# A minibinder for a STAS domain-containing protein

The target is a STAS domain-containing protein from Oxalobacteraceae.

Target sequence: MMKPVMITISGELTIYQVAETRALLQRALTDHDGSDQLMLDLAGVTECDGAGVQLLLAFSQAVAAGGTDLVLCYVAPFLADLLREFGLGSRFAECAPAVAA

Starting binder: MTFEEAVEYYIPLVSKGNGDKEYMEFVIEGMEENRDKIESIIENVEDEEERHIQILGVIAPIVWEYADILAEEEERRRN

Backbone model:
């Protein structure tokens, strides 16, 4: 039976939270059972700094090393801007927009 | 670019949104400890985007070390 794999991050993703979030993401990656995609739900992220961006990049690379595609979902405009300022604006695959038509 | 130019570029970038002087100094020292790796990336990786990603990859463990220190200090403070 195929299960959807979505990991949720909520709240602040800053130097003060990345240790906890990193441990959560590492556990999720270890528990991942061979799906072709991992989805990262970022709708609840209210703040992010440079450490948070670094964590997103590092996780993306770890997922790719395992042969899985990481997809970022619900990236808020402020976070998209920060990724762009970091020079990572085109680095991440994003979820297809929800049907809004 | 030189190693010194990399420090001047990357420190403000990775500390964006956090002006903590102790954090900046910690990352500077971590980059110095990894000078050989960073200089090798600068010298050997021609593509600017790829070089950027690889330098960020050297910096990330330094950031994790600092984050771990903060998490331990916060836990100790609450006890």
């Amino acid at each position: 039976m195929m299960k959807p794999v979505m990991i949720t991050i909520s709240g602040e993703l800053t130097i003060y939270q990345v240790a906890e979030t990193r441990a959560l993401l590492q556990r999720a990656l270890t528990d991942h059972d061979g799906s072709d995609q991992l989805m990262l739900d970022l709708a609840g992220v209210t703040e992010c700094d440079g450490a948070g961006v670094q964590l997103l990049l590092a996780f993306s690379q770890a997922v790719a090393a395992g042969g899985t595609d990481l997809v970022l979902c619900y990236v808020a405009p402020f976070l998209a801007d920060l990724l762009r300022e970091f020079g990572l604006g085109s680095r991440f695959a994003e979820c297809a927009p929800a049907v809004a038509a | 670019m030189t190693f010194e130019e990399a420090v001047e570029y990357y420190i403000p970038l990775v500390s964006k949104g956090n002006g903590d002087k102790e954090y900046m100094e910690f990352v500077i020292e971590g980059m110095e400890e990894n000078r050989d790796k960073i200089e090798s990336i600068i010298e050997n990786v021609e593509d600017e985007e790829e070089r950027h990603i690889q330098i960020l990859g050297v910096i990330a463990p330094i950031v994790w070390e600092y984050a771990d220190i903060l998490a331990e200090e916060e836990e100790r403070r609450r006890n």

Every structure and binding outcome described here was predicted by computation, not measured.

## The binder's loop and third helix

The first candidate, N18D+A71L, improved predicted binding and became the parent sequence. In the binder's loop, Asp18 hydrogen-bonded to target Tyr16, which Asn18 had only grazed. On helix 3, Leu71 packed against target Ala19, Arg22 and Ala23, where alanine had hardly reached Ala19. Either mutation could have supplied the gain.

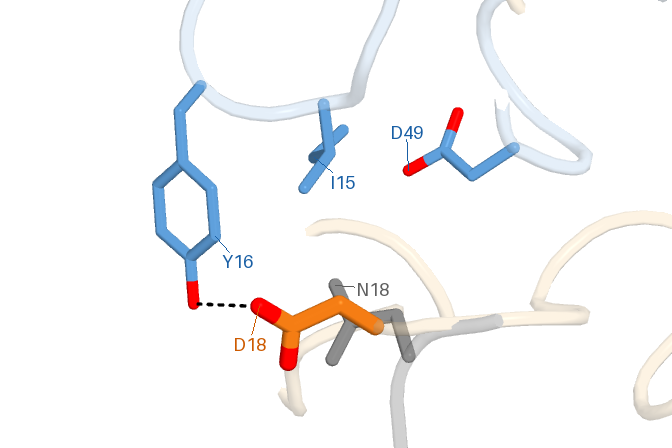
N18D beside target Ile15, Tyr16 and Asp49, with the old side chain in gray, the new one in orange and target residues in blue. In every panel, a dashed line is a polar contact in that particular model; the text counts only contacts that most of the models share.

K16Y+A60F greatly reduced predicted binding and was discarded. Binder Lys16 had made a backbone hydrogen bond with target Gly50, packed on Leu82 and formed a salt bridge with Glu85, while binder Ala60 lay against target Leu57 and Ala58. The candidate could not be placed reliably on the target, so crowding by the new rings is only a guess.

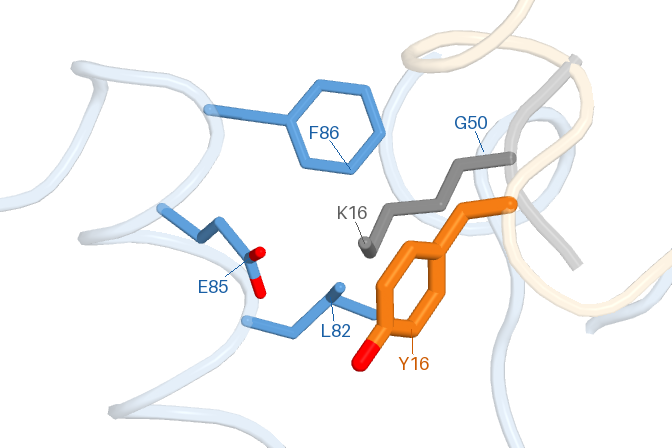
K16Y with target Gly50, Leu82, Glu85 and Phe86.

With K16Q+D68R, predicted binding was essentially unchanged, and the parent sequence stayed. Binder Gln16 lost the lysine's interactions, and Arg68 put a positive charge beside target Arg22, formerly the salt-bridge partner of Asp68. Both changes look unfavorable, but new contacts from binder Trp64 and Tyr66 may have compensated.

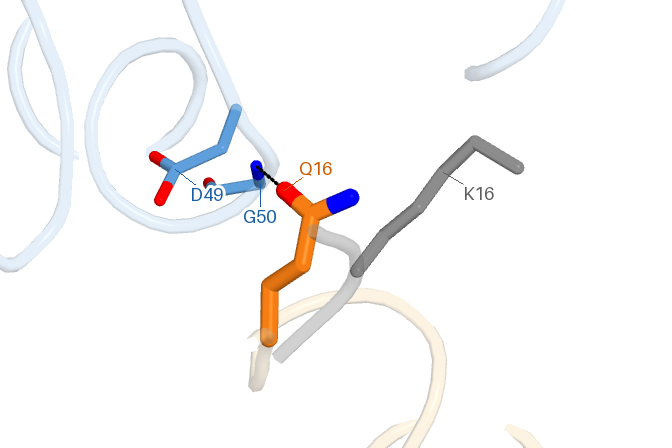
K16Q near target Asp49 and Gly50, with the old binder overlaid on the new pose.

## The middle of helix 3

D18N+G57L+P61E+W64F came out ahead in the prediction and became the parent sequence. Binder Leu57 packed on target Leu57, Ala58 and Gln61, where glycine had offered a backbone hydrogen bond to Gln61. Binder Glu61 formed a salt bridge with target Arg22, replacing a proline that made little contact. Binder Phe64 settled against target Arg22, Gln54, Leu55 and Ala58, whereas tryptophan had reached toward Leu25, Leu29 and Phe59.

Replacing glycine and proline may also have steadied the helix, though no mutation can be credited alone. The gain came despite the return to Asn18, which gave up the hydrogen bond to target Tyr16.

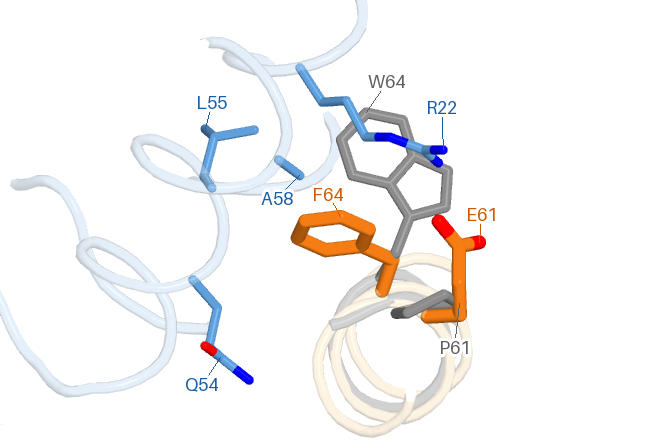
W64F and P61E with target Arg22, Gln54, Leu55 and Ala58, the old binder overlaid on the new pose.

D20H+L71M made no real difference to predicted binding and was not kept. In the loop, His20 only brushed target Tyr16, and Asp20 had had no consistent partner. Binder Met71 retained the leucine's packing on target Ala19 but not on Glu20, apparently at little cost.

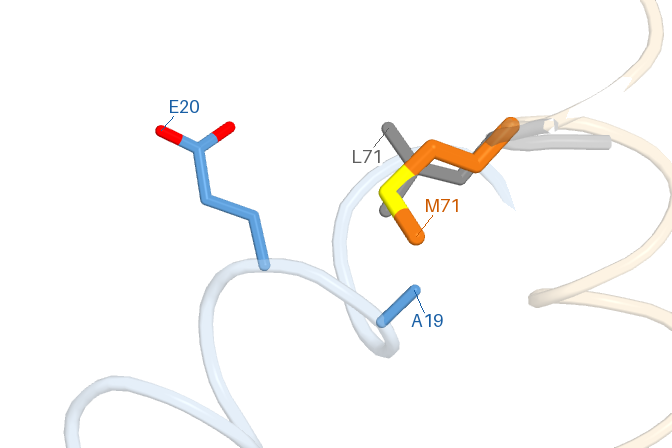
L71M next to target Ala19 and Glu20.

E61Q+V63P was predicted to destabilize the complex and was dropped. Neutral Gln61 lost the salt bridge to target Arg22, and Pro63 made only glancing contact where valine had packed on target Ala51. Proline also lacks the backbone NH that a helix needs for hydrogen bonding, so both mutations were plausible causes.

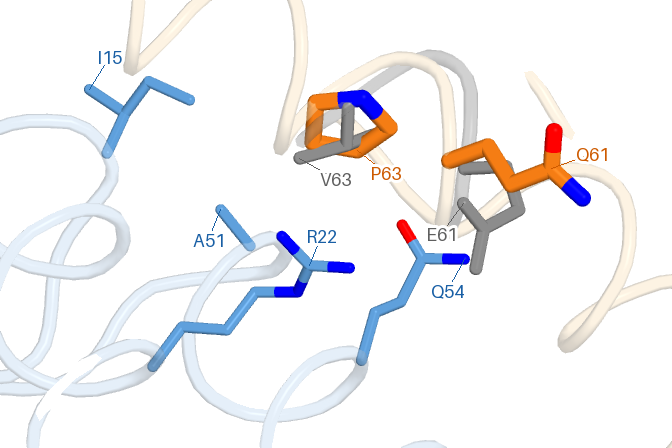
V63P and E61Q with target Ile15, Arg22, Ala51 and Gln54.

L57Y+A60N came out behind the parent sequence in the prediction. Binder Tyr57 still packed on target Leu57 and Gln61 but lost Ala58. Binder Asn60 added a hydrogen bond to target Gln54, which alanine had simply rested against, while binder Phe64 lost its contact with that glutamine. The new polar interaction apparently did not make up for poorer packing.

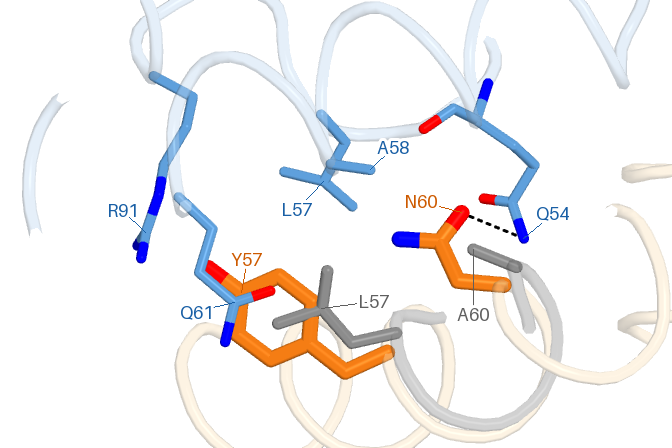
L57Y and A60N among target Gln54, Leu57, Ala58, Gln61 and Arg91.

Predicted binding also fell with L57A+I59V, so the parent sequence stood. Binder Ala57 scarcely reached target Gln61 and no longer covered target Leu57 or Ala58. Binder position 59 only skimmed target Gln54 with either side chain, which makes the lost leucine packing the likelier cause.

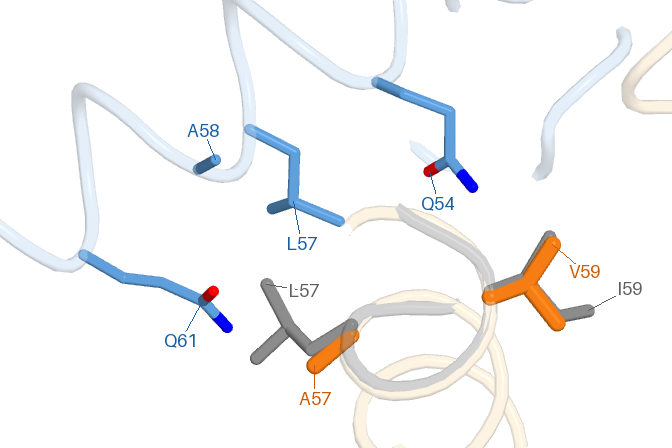
L57A and I59V facing target Gln54, Leu57, Ala58 and Gln61.

L56E+A60Q was expected to hurt binding severely and was set aside. Binder Leu56 had packed on target Leu57 and Phe86. Glutamate kept the Leu57 contact and hydrogen-bonded to target Gln54, but lost Phe86. Binder Gln60 reached target Ala58 and the backbone of Gln54, while binder Leu57 lost its own contact with Ala58. Placing a charge against a hydrophobic surface probably cost more than the hydrogen bonds returned, although the larger residue at 60 may have contributed.

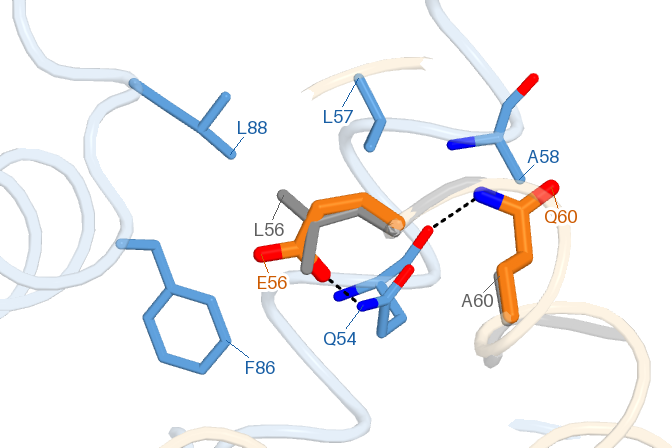
L56E and A60Q with target Gln54, Leu57, Ala58, Phe86 and Leu88.

## The loop and the later turns of helix 3

G17R+V63I was predicted to stabilize the complex and became the parent sequence. Binder Arg17 packed on target Asp49 and Leu82, where glycine had barely met Asp49. No salt bridge appeared there, so any benefit from arginine probably came from its length. Binder Ile63 kept the valine's contact with target Ala51 and extended to Gln54. Both mutations added packing, and their shares could not be separated.

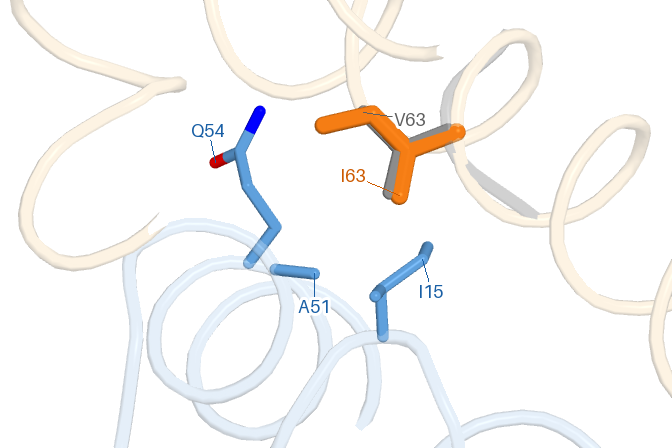
V63I beside target Ile15, Ala51 and Gln54.

K16R+N79Q left predicted binding where it was and was not adopted. Like lysine, binder Arg16 bonded through its backbone to target Gly50, packed on Leu82 and paired with Glu85. The binder's terminal residue, 79, had no lasting target contact in either form.

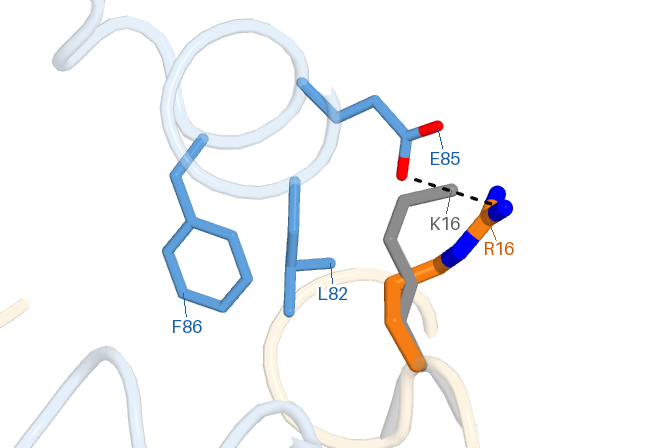
K16R with target Leu82, Glu85 and Phe86.

Predicted binding was reduced by L57Y+F64W, which was dropped. Binder Tyr57 again missed target Ala58. Binder Trp64 lost the phenylalanine's contact with target Gln54 but gained Leu25, Leu29 and Phe59, along with a backbone hydrogen bond to Arg22. Farther away, binder Lys16 and Arg17 came off target Leu82, and binder Glu49 lost its salt bridge to target Arg91. The larger rings may have shifted the whole binder, trading distant contacts for local ones.

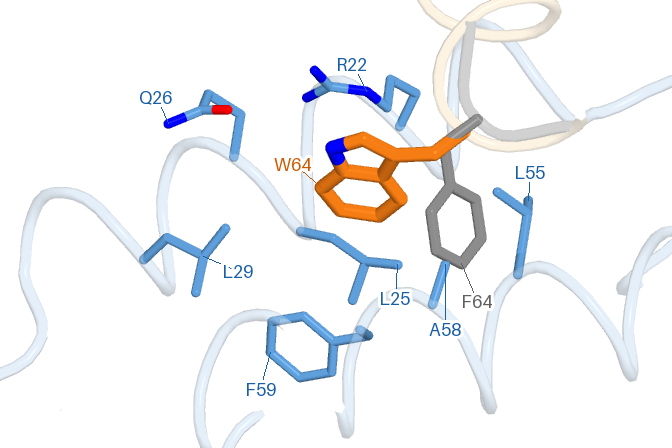
F64W among target Arg22, Leu25, Leu29, Leu55, Ala58 and Phe59, with the old binder overlaid on the new pose.

R17N+D68E came out level in the prediction, leaving the parent sequence in place. Binder Asn17 stayed on target Asp49 and exchanged the arginine's packing on Leu82 for a hydrogen bond to the Cys48 backbone, which suggests that a positive charge was dispensable here. Either acid at binder position 68 only grazed target Ala19.

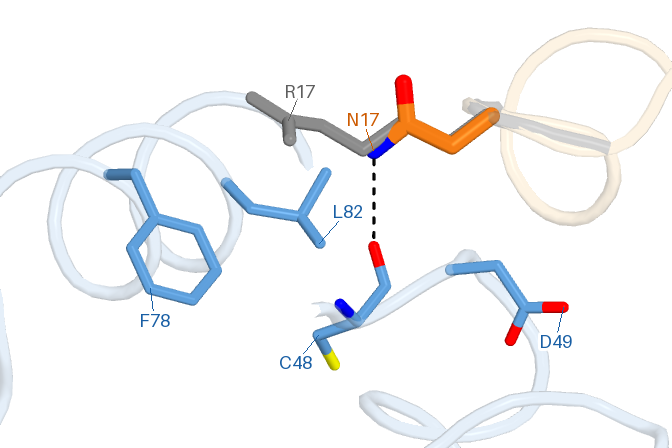
R17N near target Cys48, Asp49, Phe78 and Leu82.

I63L+L71R was likewise neutral for predicted binding and was not carried forward. Binder Leu63 packed on target Ala51 and Gln54, as isoleucine had. Binder Arg71 kept target Ala19 but lost Glu20, forming no salt bridge with it. New hydrogen bonds from binder Asn18 and Tyr23 brought no evident net gain.

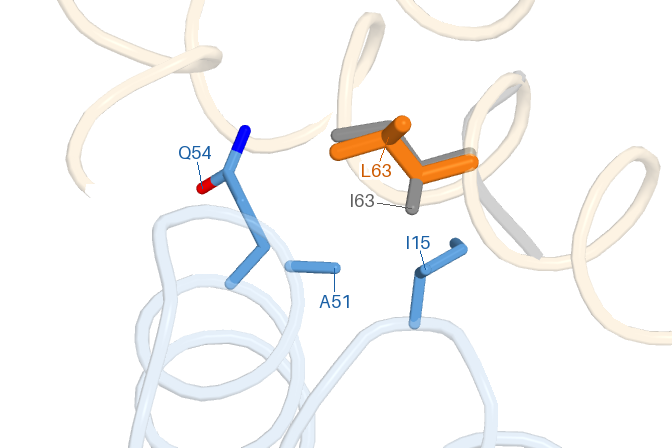
I63L with target Ile15, Ala51 and Gln54.

## Along the length of the binding face

R17Y+L57R+A60H+E61I fell far behind in the prediction and was discarded. Binder Tyr17 preserved the contacts with target Asp49 and Leu82, so the damage probably lay on helix 3. There, Arg57 gave up the leucine's packing, and Ile61 lost the salt bridge to target Arg22, although binder Asp68 formed one instead. Binder His60 spread from target Gln54 onto Ala58, while binder Phe64 lost both, perhaps displaced by the histidine.

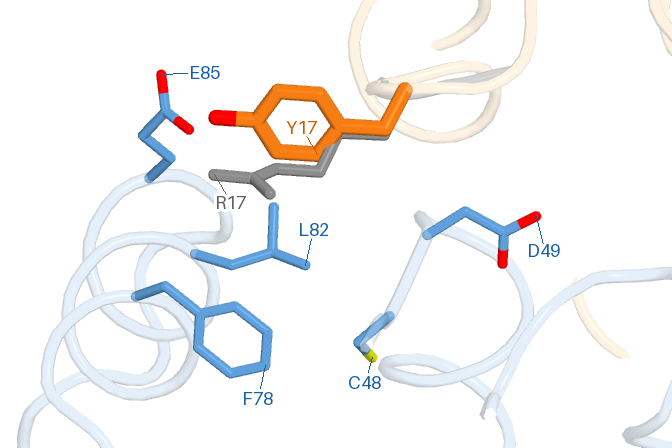
R17Y with target Cys48, Asp49, Phe78, Leu82 and Glu85.

Y66R+L71A had no appreciable effect on predicted binding, and the parent sequence was retained. Binder Arg66 packed on target Ile15 as tyrosine had. Binder Ala71 lost target Glu20 and hardly reached Ala19, suggesting that the leucine, part of an earlier gain, contributed little in this background.

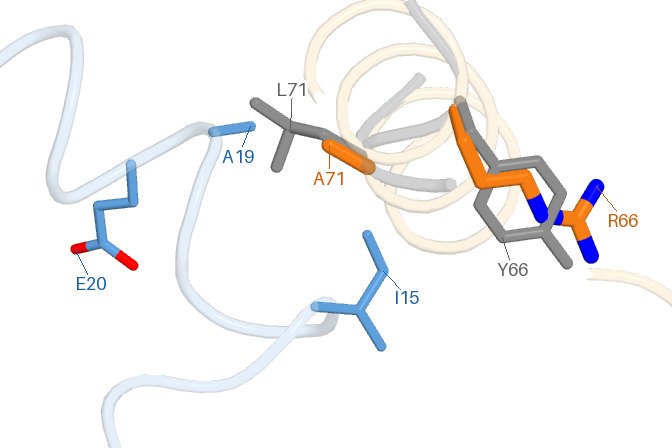
L71A and Y66R beside target Ile15, Ala19 and Glu20.

N18P+Y23S+I53L+L56K was predicted to destabilize the complex markedly and was not kept. Binder Pro18 lost target Asp49, and Ser23, on helix 2, lost target Ile15. Binder Leu53 kept the isoleucine's contacts with target Leu57 and Arg91 and added Gln61. Binder Lys56 hydrogen-bonded to the backbone of target Phe86 but no longer packed on that residue or on Gln54. The backbone bond between binder Lys16 and target Gly50 also vanished, so the harm may have had several sources.

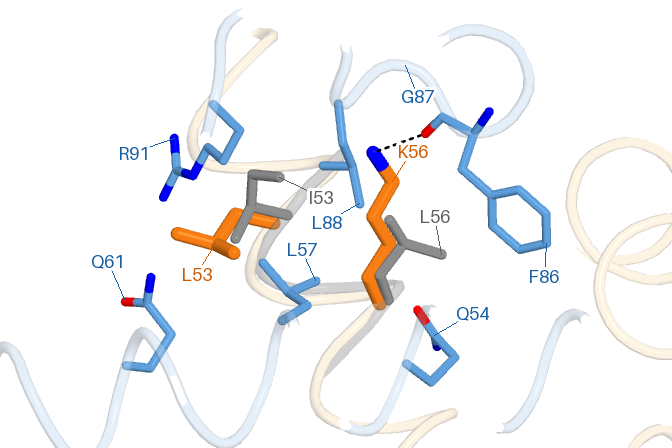
L56K and I53L with target Gln54, Leu57, Gln61, Phe86 and Arg91.

L56K+L70Q reduced predicted binding and was dropped. Binder Lys56 again traded the leucine's packing on target Phe86 for a hydrogen bond to its backbone, while binder His52 lost its own bond to that backbone. Binder Gln70 no longer packed on target Tyr16 as leucine had. Both mutations removed hydrophobic contact, so either could have been responsible.

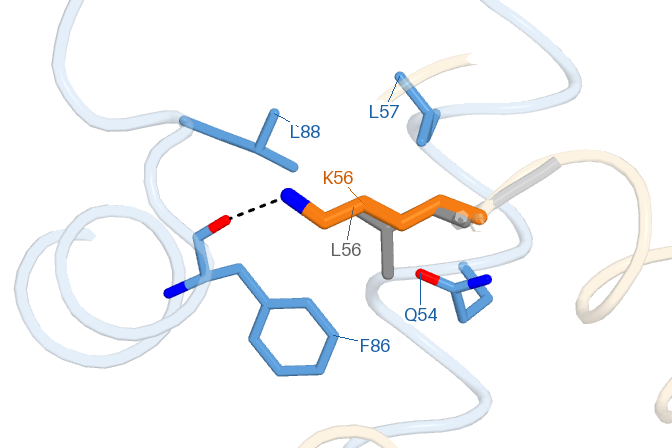
L56K with target Gln54, Leu57, Phe86 and Leu88.

## The complete interface

The best design was the parent sequence established by G17R+V63I. It differed from the start by G17R+G57L+P61E+V63I+W64F+A71L, came out far ahead of it in predicted binding, and had a confidently modelled interface.

Final binder: MTFEEAVEYYIPLVSKRNGDKEYMEFVIEGMEENRDKIESIIENVEDEEERHIQILLVIAEIIFEYADILLEEEERRRN

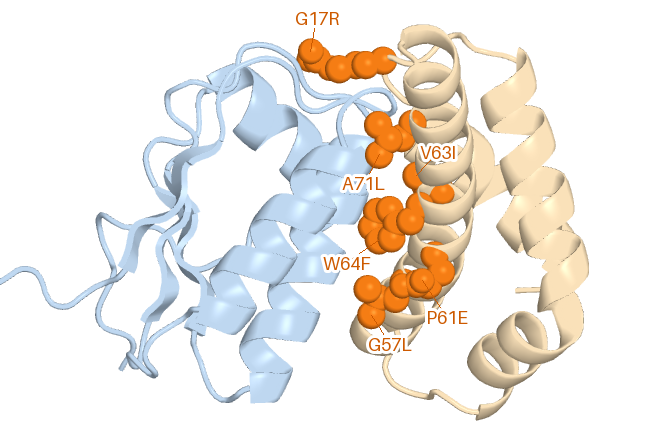
The final complex, with the target in pale blue, the binder in pale orange and side chains that differ from the start as orange spheres.

The predictions favor a hydrophobic face on binder helix 3, laid against the target helix bearing Gln54, Leu57 and Ala58. Because mutations were always combined, individual preferences are inferences. Binder positions 56 and 57 appear to want leucine, the first reaching target Phe86 and the second covering target Leu57 and Ala58. Binder position 60 seems best left as alanine, 63 suits isoleucine or leucine, and 64 suits phenylalanine against target Arg22, Gln54, Leu55 and Ala58.

Around this core, the predictions favor binder Glu61 paired with target Arg22, and a loop that follows target Asp49, Gly50 and Leu82. Lysine or arginine at binder position 16 can pair with target Glu85, and arginine or asparagine serves at 17. Binder positions 66, 68 and 71 appear tolerant.

The changes to avoid, judging by the predictions, are charges at binder positions 56 and 57, alanine or tyrosine at 57, larger residues at 60, loss of the acid at 61, and proline within helix 3. New hydrogen bonds did not rescue candidates that gave up packing in the core.